# Reading a mixed-charge surface: an antibody against S100-A13

The target is Protein S100-A13, a small member of the S100 family of calcium-binding proteins. The patch considered here is awkward because it offers a bit of everything. Acidic E37 and E40 sit on a helix beside polar N36, Q39 and Q44. Basic R26 and R29 lie on a nearby loop, next to E27 and the bare backbone of G28. Greasy spots such as F23, I35 and M60 are scattered between them. A binder has to match charge, polarity and shape over short distances.

The binder is an antibody Fv, made of a heavy-chain domain (VH) and a light-chain domain (VL). Residues are numbered sequentially along each chain, not by an antibody scheme.

Nothing here was measured in a lab: the structures are computed, and each effect was called from a structure prediction model's own score for the interface.

Target sequence: MAAEPLTELEAAIETVVTTFFTFAGREGRKGSLSINEFQELVTQQLPHLLKDVGSLDEKMKSLDVNQDSELKFNEYWRLIGELAKEIRKEKALEIRKK

Starting design: VH: QVQLQQSGADLVRPGASVKLSCTASGFTIRYSIMHWVKQRPEQGLEWIGRIIPGSGDTKYAPKFQDKATLTADTSSNTAYLQLSSLTSEDTAVYYCGRLLARPSWGQGTTLTVSS VL: DIVMTQSQKLMSTSVGDRVSITCKASQIIIPFLAWYQQKPGQSPKPLIYLAKIRNTGVPDRFTGSGSGTDFTLTINNVQSDDLADYFCLQKDDLPYTFGAGTKLELK

Here is the predicted structure of the unmutated complex.
Amino acid sequence: MAAEPLTELEAAIETVVTTFFTFAGREGRKGSLSINEFQELVTQQLPHLLKDVGSLDEKMKSLDVNQDSELKFNEYWRLIGELAKEIRKEKALEIRKK
Amino acid sequence: QVQLQQSGADLVRPGASVKLSCTASGFTIRYSIMHWVKQRPEQGLEWIGRIIPGSGDTKYAPKFQDKATLTADTSSNTAYLQLSSLTSEDTAVYYCGRLLARPSWGQGTTLTVSS
Amino acid sequence: DIVMTQSQKLMSTSVGDRVSITCKASQIIIPFLAWYQQKPGQSPKPLIYLAKIRNTGVPDRFTGSGSGTDFTLTINNVQSDDLADYFCLQKDDLPYTFGAGTKLELK
């Protein structure tokens, strides 16, 4: 790994992970995202995929399995998976039109 | 429609304790992190600490570690700041709020400590 | 602790001018940096977060810029309603720290 650069897929995964740690722990506990840290992450990093601010509170609640006011990495990762599913649906529709 | 309503102005004697309140409407504090800030004209704004109301986890600025106690009651949607062993240095306006992304500040509570 | 320095304590200006208020951090920040406006007897009003993003309802004549340690709030076309104290807040690490503020007044 030190001798070779990351592949595109590896770099994408690394970006998802480092984005979490960039925003996590600024007001709350280290290693988790508060709802407001999550809001700032979405605004800066996901503006085109997650636009509705009101739905962020509901999204946070649905992802916050432990109900401790913060998203842990696994809960954040589930959000990434949900976004990937939405992208997949759009790609499937484009294929059918052809 | 988001509001933070703080308790009214208070006049207290040195050595006493006081508990200031901050009640939220338009959002639940359970999923927020609540901060407290002290403001004096000559010393400016100072961050006191924050509480995670869902767990009760607190963190304080070192200057306030032995002065302030933060609590929250999610059932009443209210955060509290208790100040102990009051001195004239505690005379200030105290704000509660959310400080990230979409900040919401209470109107402030003026505390006067006078003999 | 991250120290936030606003070297300009008082700035005099005229309506219609462009004013730049600076804030310097004692170390490189990401930045989770905010700018606030405060008028006498009022709570702070948020203007900018993430150094560059305007809060809802803030006029576009207010802009934030900078990175690393040096940050600027620029007010274009100053209005009489803009006369206030302005301060920065770093939210990179606890304890959060504020700049001492810059008062903007008319000549």

In the starting model, VH covers the E27 loop and the E40 helix, while VL reaches T22, F23 and R26. Each candidate below changes the working design, which is replaced only when a candidate is predicted to do better.

## Both chains around R26, E27 and E40

The first candidate combines I52N and A101Y in VH with Y96E in VL. I52 packs against G28 and R29 of the target. A101 sits against N36, Q39 and E40, and its backbone hydrogen-bonds to E40. The side chain of Y96 hydrogen-bonds to the backbone of R26 and packs on R26 and E27. This variant is predicted to show far weaker binding than the working design, which stays as it was. The model gives no trustworthy placement for the new side chains. Losing the aromatic ring at Y96 may contribute, but the three mutations can't be separated.

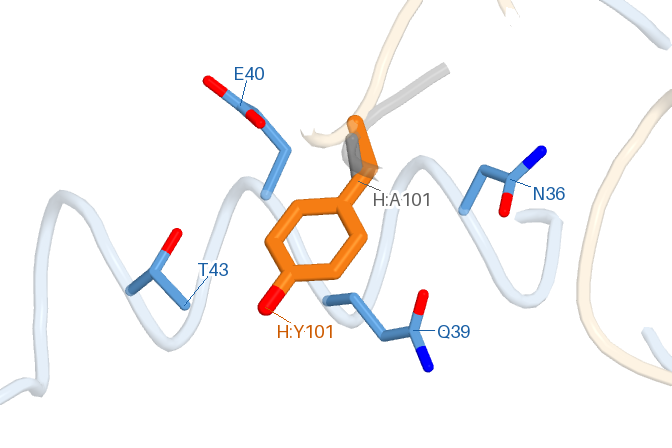
The VH mutation A101Y near N36, Q39, E40 and T43 of the target, with the old side chain in gray, the new one in orange and the target's residues in blue. The close-ups each come from a single predicted structure, whose polar contacts are dashed; only those that persist from model to model count as bonds in the text.

The next candidate carries Y31F and L100Y in VH and F32W in VL. Y31 packs on K61 and S69, L100 on E27, N36, E37 and E40, and F32 on T22, F23 and R26. Introduced into the binder together, these mutations give a predicted affinity that is conserved, so the working design doesn't change. Y100 now packs on R26, E27, N36 and E37. W32 hydrogen-bonds to the backbone of T22 and reaches E40, while A101 loses its backbone hydrogen bond to E40. The likely story is that new aromatic contacts offset the lost ones.

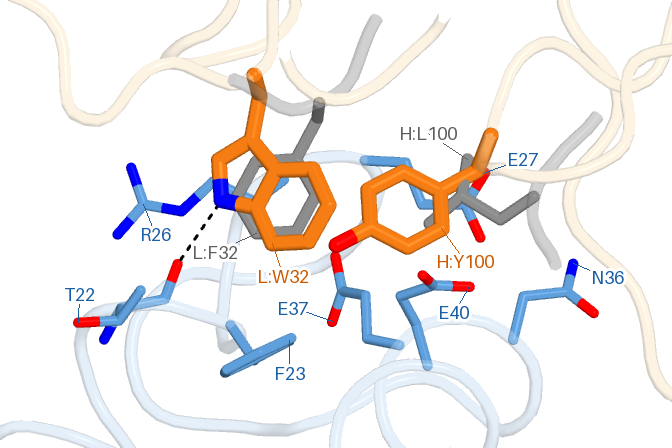
L100Y in VH and F32W in VL, with T22, F23, R26, E27, N36, E37 and E40 of the target.

Y31F in VH then appears alone. The mutation removes only the hydroxyl from a ring that packs on K61 and S69. Entry note: this variant is predicted to bind the target about as tightly as the working design, which is kept. F31 makes only light contact with I35 and S69. The hydroxyl probably contributes little here.

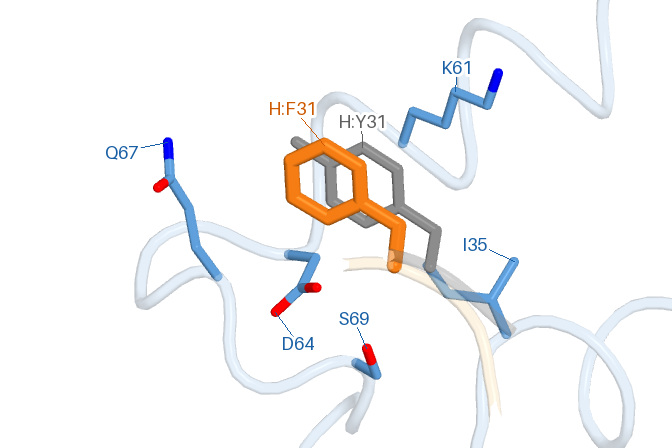
Y31F in VH, with I35, K61, D64, Q67 and S69 of the target.

## The VL edge beside E40 and Q44

L50V in VL trims a side chain that packs on E40 of the target. Scoring L50V suggests poorer predicted binding to the target, and the candidate is dropped. V50 has no reliable modelled position. A shorter side chain may simply reach the helix less well.

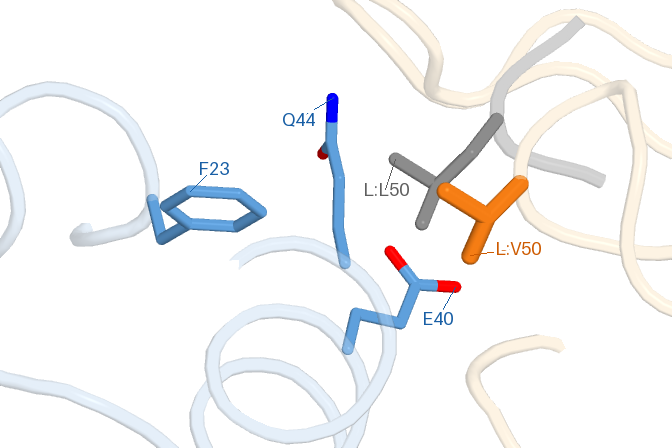
L50V in VL, with F23, E40 and Q44 of the target.

L50R puts a long, charged side chain at the same VL position, again in place of the leucine that packs on E40. Predicted binding by the L50R variant resembles that of the working design, which remains in place. R50 of VL hydrogen-bonds to Q44 and packs on it. Elsewhere, R102 of VH gains packing on Q39 and L94 of VL on E27, while Y49 of VL loses E40. Arginine's length and polarity plausibly suit Q44, making up for the leucine.

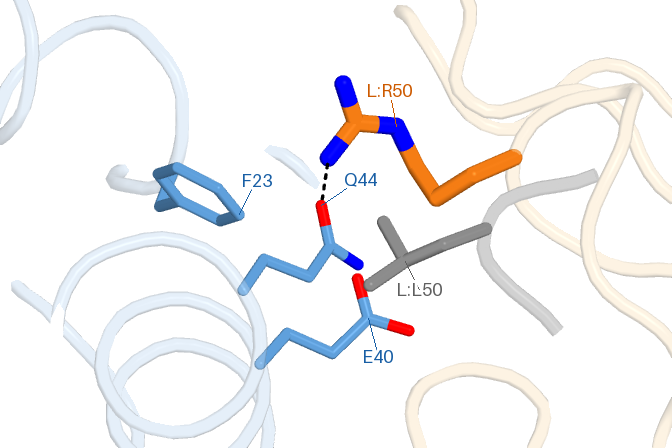
L50R in VL, with F23, E40 and Q44 of the target.

## The VH loops facing E27, G28 and N36

R98N in VH replaces an arginine that makes only slight contact with N36. The variant is expected to show far weaker binding than the working design, so it isn't carried forward. N98 has no dependable placement, and so slight a contact doesn't explain so large a drop. R98 may matter more to the shape of its own loop than to the target.

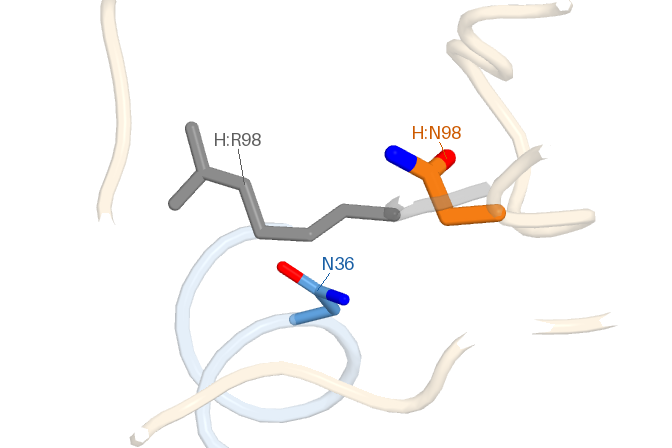
R98N in VH, with N36 of the target.

Another candidate joins R30K and R102K in VH with Y96L in VL. R30 hydrogen-bonds to S69 through its backbone, R102 lightly touches Q39 and V53, and Y96 holds the backbone of R26 while packing on R26 and E27. Introduced together, they give a predicted affinity that is badly compromised, and the working design stands. None of the three new residues is placed reliably. Both lysines keep the positive charge, so the lost ring at Y96 is a plausible contributor, though not an isolated one.

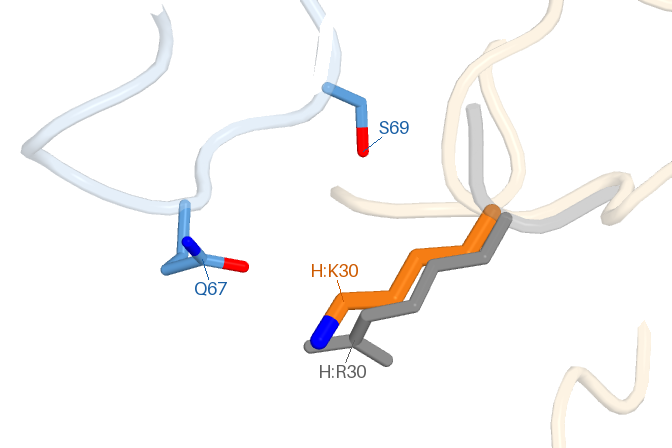
The VH mutation R30K, with Q67 and S69 of the target.

R50G in VH removes a side chain that hydrogen-bonds to the backbone of E27 and packs on G28. Entry note: the R50G variant is predicted to bind the target much less tightly than the working design, which is retained. The model has no firm position for G50. Glycine has no side chain with which to replace either contact, and that probably accounts for much of the loss.

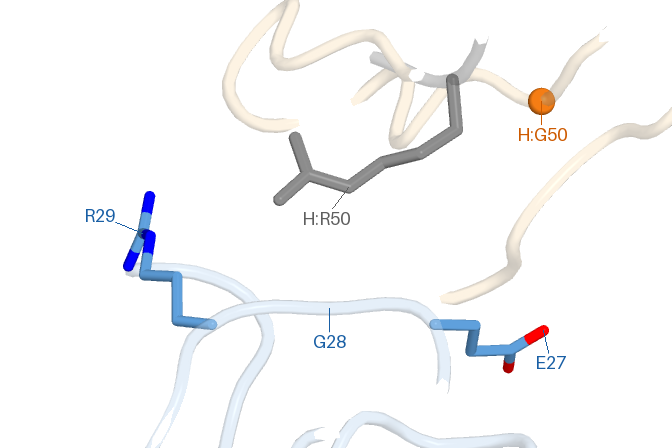
R50G in VH, with E27, G28 and R29 of the target.

I33L in VH swaps one greasy side chain for another of the same size. I33 packs on E27 and S34. Scoring I33L suggests unchanged predicted binding to the target, and the working design continues as before. L33 keeps E27 but loses S34. Similar bulk and greasiness probably explain the tolerance.

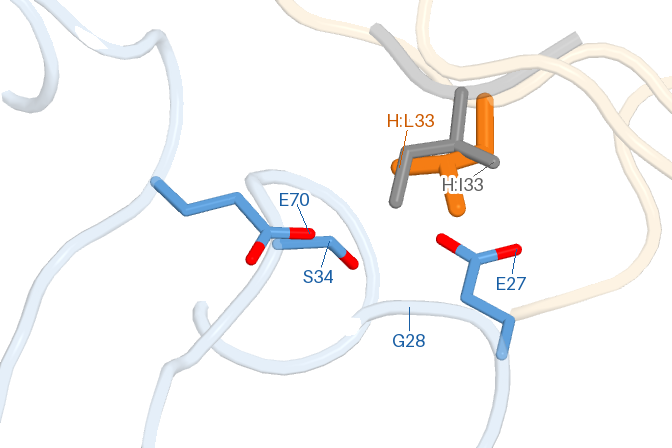
I33L in VH, with E27, G28, S34 and E70 of the target.

Next come Y31N and L100Q in VH with L94I in VL. Y31 packs on K61 and S69, L100 on E27, N36, E37 and E40, and L94 grazes R26 and E27. Predicted binding by this variant trails far behind that of the working design, which is unchanged. The new residues have no trustworthy positions. Y31N removes an aromatic ring that Y31F had kept, a possible factor, but the trio can't be untangled.

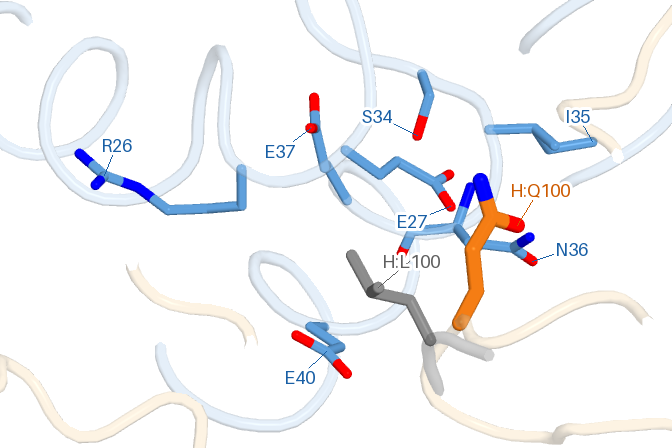
The VH mutation L100Q laid onto the earlier design's pose, with R26, E27, S34, I35, N36, E37 and E40 of the target.

## VH against N36 and the E40 helix

S32N in VH lengthens a small polar side chain that only brushes I35. The variant is predicted to show stronger binding than the working design, and S32N is carried forward. N32 hydrogen-bonds to N36 of the target, as does R102 of VH, though A101 no longer packs there. The longer polar side chain probably makes a better partner for polar N36.

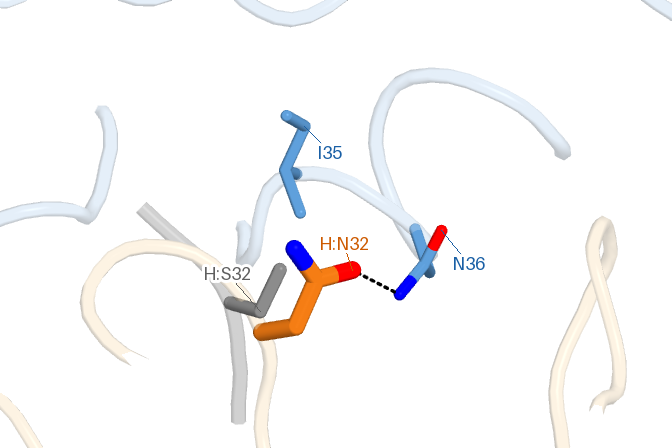
S32N in VH, with I35 and N36 of the target.

On that new background, I29F, S55N and L100R arrive together in VH. I29 has no steady target contact, S55 hydrogen-bonds to R29, and L100 packs on E27, N36, E37 and E40. Introduced into the binder, the set gives a predicted affinity that is improved, and all three join the working design. R100 forms a salt bridge with E40 while packing on R26, E27 and N36. N55 hydrogen-bonds to the backbone of D68, F29 still lacks a steady contact, and Y31 gains I35 and M60. Opposite charges at R100 and E40 offer a likely reason, but the gain belongs to the set.

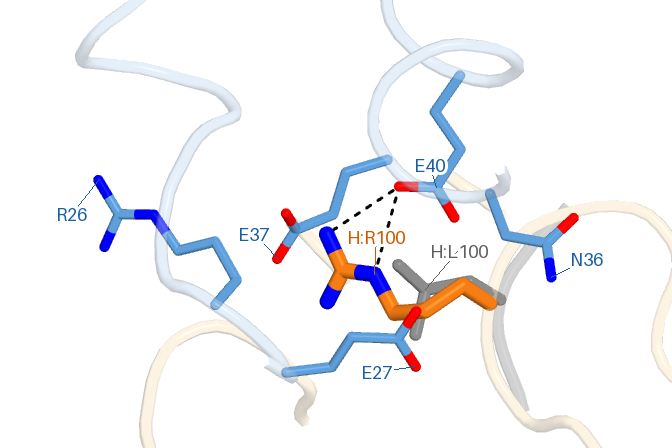
L100R in VH, with R26, E27, N36, E37 and E40 of the target.

The following candidate pairs I33Q and R98H in VH with L50I in VL. I33 packs on E27 and S34, R98 makes slight contact with N36, and L50 now packs on Q44. Entry note: this variant is predicted to bind the target far less tightly than the working design, which is kept. No new side chain is placed with any certainty. I33Q gives up the greasiness that I33L preserved, which may contribute, but the cause isn't isolated.

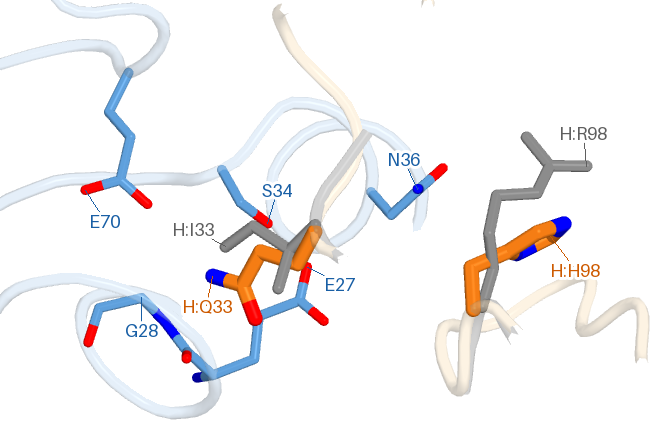
The VH mutations I33Q and R98H laid onto the earlier design's pose, with E27, G28, S34, N36 and E70 of the target.

## Charged positions and the VH rim

R102D in VH comes with Y49R and K91Q in VL. R102 hydrogen-bonds to N36 and forms a salt bridge with D57 of the target. Y49 lightly touches T43, and K91 forms a salt bridge with E40. Scoring the trio suggests better predicted binding to the target, so all three enter the working design. Yet D102 and R49 have no steady target contact, and Q91 only grazes R26. R100 of VH gains packing on E37, while A101 loses it on E40. These contacts don't explain the improvement.

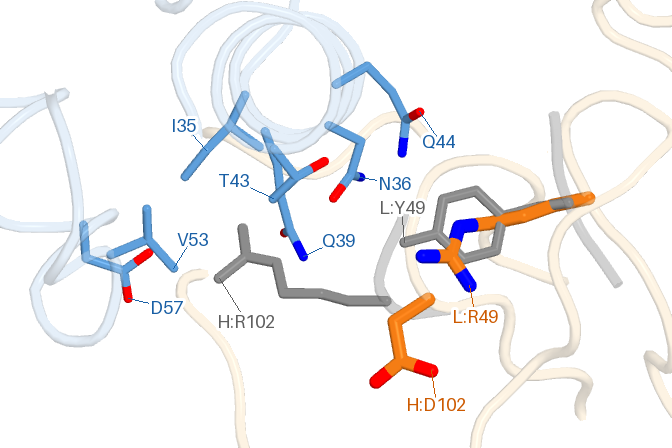
R102D in VH and Y49R in VL, with I35, N36, Q39, T43, Q44, V53 and D57 of the target.

Y31S, I52F and G54R are all in VH. Y31 now packs on I35, M60 and S69, I52 packs on R29 and E70, and G54 lightly touches S69. Predicted binding by this variant trails far behind that of the working design, which is left as it is. The replacements have no dependable placement. Serine is too small to stand in for the ring of Y31, a possible factor among three.

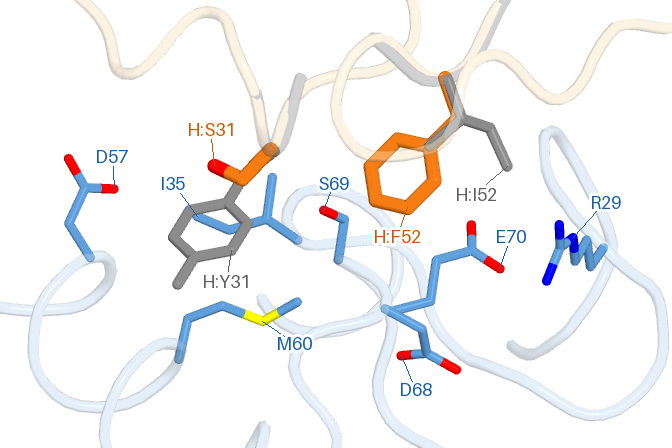
The VH mutations Y31S and I52F laid onto the earlier design's pose, with R29, I35, D57, M60, D68, S69 and E70 of the target.

The best design overall is therefore the one that gained R102D, Y49R and K91Q on top of S32N, I29F, S55N and L100R. Its predicted binding is far better than that of the starting design.

Final design: VH: QVQLQQSGADLVRPGASVKLSCTASGFTFRYNIMHWVKQRPEQGLEWIGRIIPGNGDTKYAPKFQDKATLTADTSSNTAYLQLSSLTSEDTAVYYCGRLRADPSWGQGTTLTVSS VL: DIVMTQSQKLMSTSVGDRVSITCKASQIIIPFLAWYQQKPGQSPKPLIRLAKIRNTGVPDRFTGSGSGTDFTLTINNVQSDDLADYFCLQQDDLPYTFGAGTKLELK

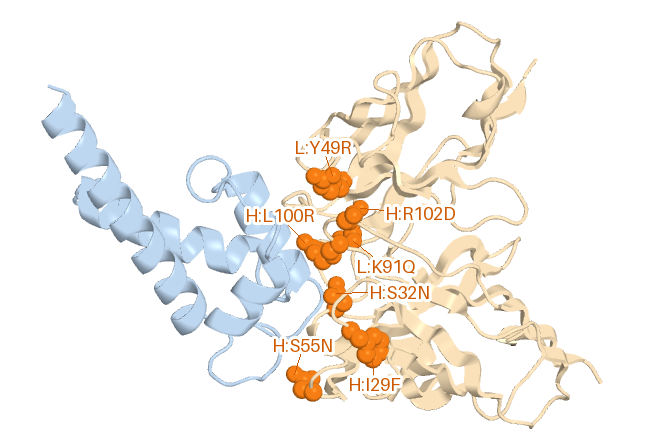
The whole final complex, with the target in pale blue, the binder in pale orange and the side chains that differ from the start as orange spheres.

## What this target wants from a binder

The predictions favor a VH that grips the E27 loop. R50 is the clearest anchor: its side chain hydrogen-bonds to the backbone of E27 and G28, and its removal alone is costly. Position 33 beside it accepts isoleucine or leucine, while glutamine appears only in a failing group. R98 is worth keeping, although its target contact doesn't show why.

Near the helix, asparagine at VH position 32 suits N36, the best-isolated gain. Arginine at position 100 suits acidic E40, with the caution that it arrived in company. VH position 31 seems to want an aromatic ring: phenylalanine is tolerated, while asparagine and serine appear only in groups predicted to do far worse.

On VL, position 50 favors reach, from leucine or arginine, over shorter valine. Y96 looks worth preserving for its hold on R26, though both of its replacements were tested alongside other changes. The salt bridge from K91 to E40 seems dispensable, at least once R100 is present.

What the predictions advise against most clearly is stripping away R50 or R98 of VH, or shortening L50 of VL. Each of those losses appears with a single mutation, so no partner shares the blame.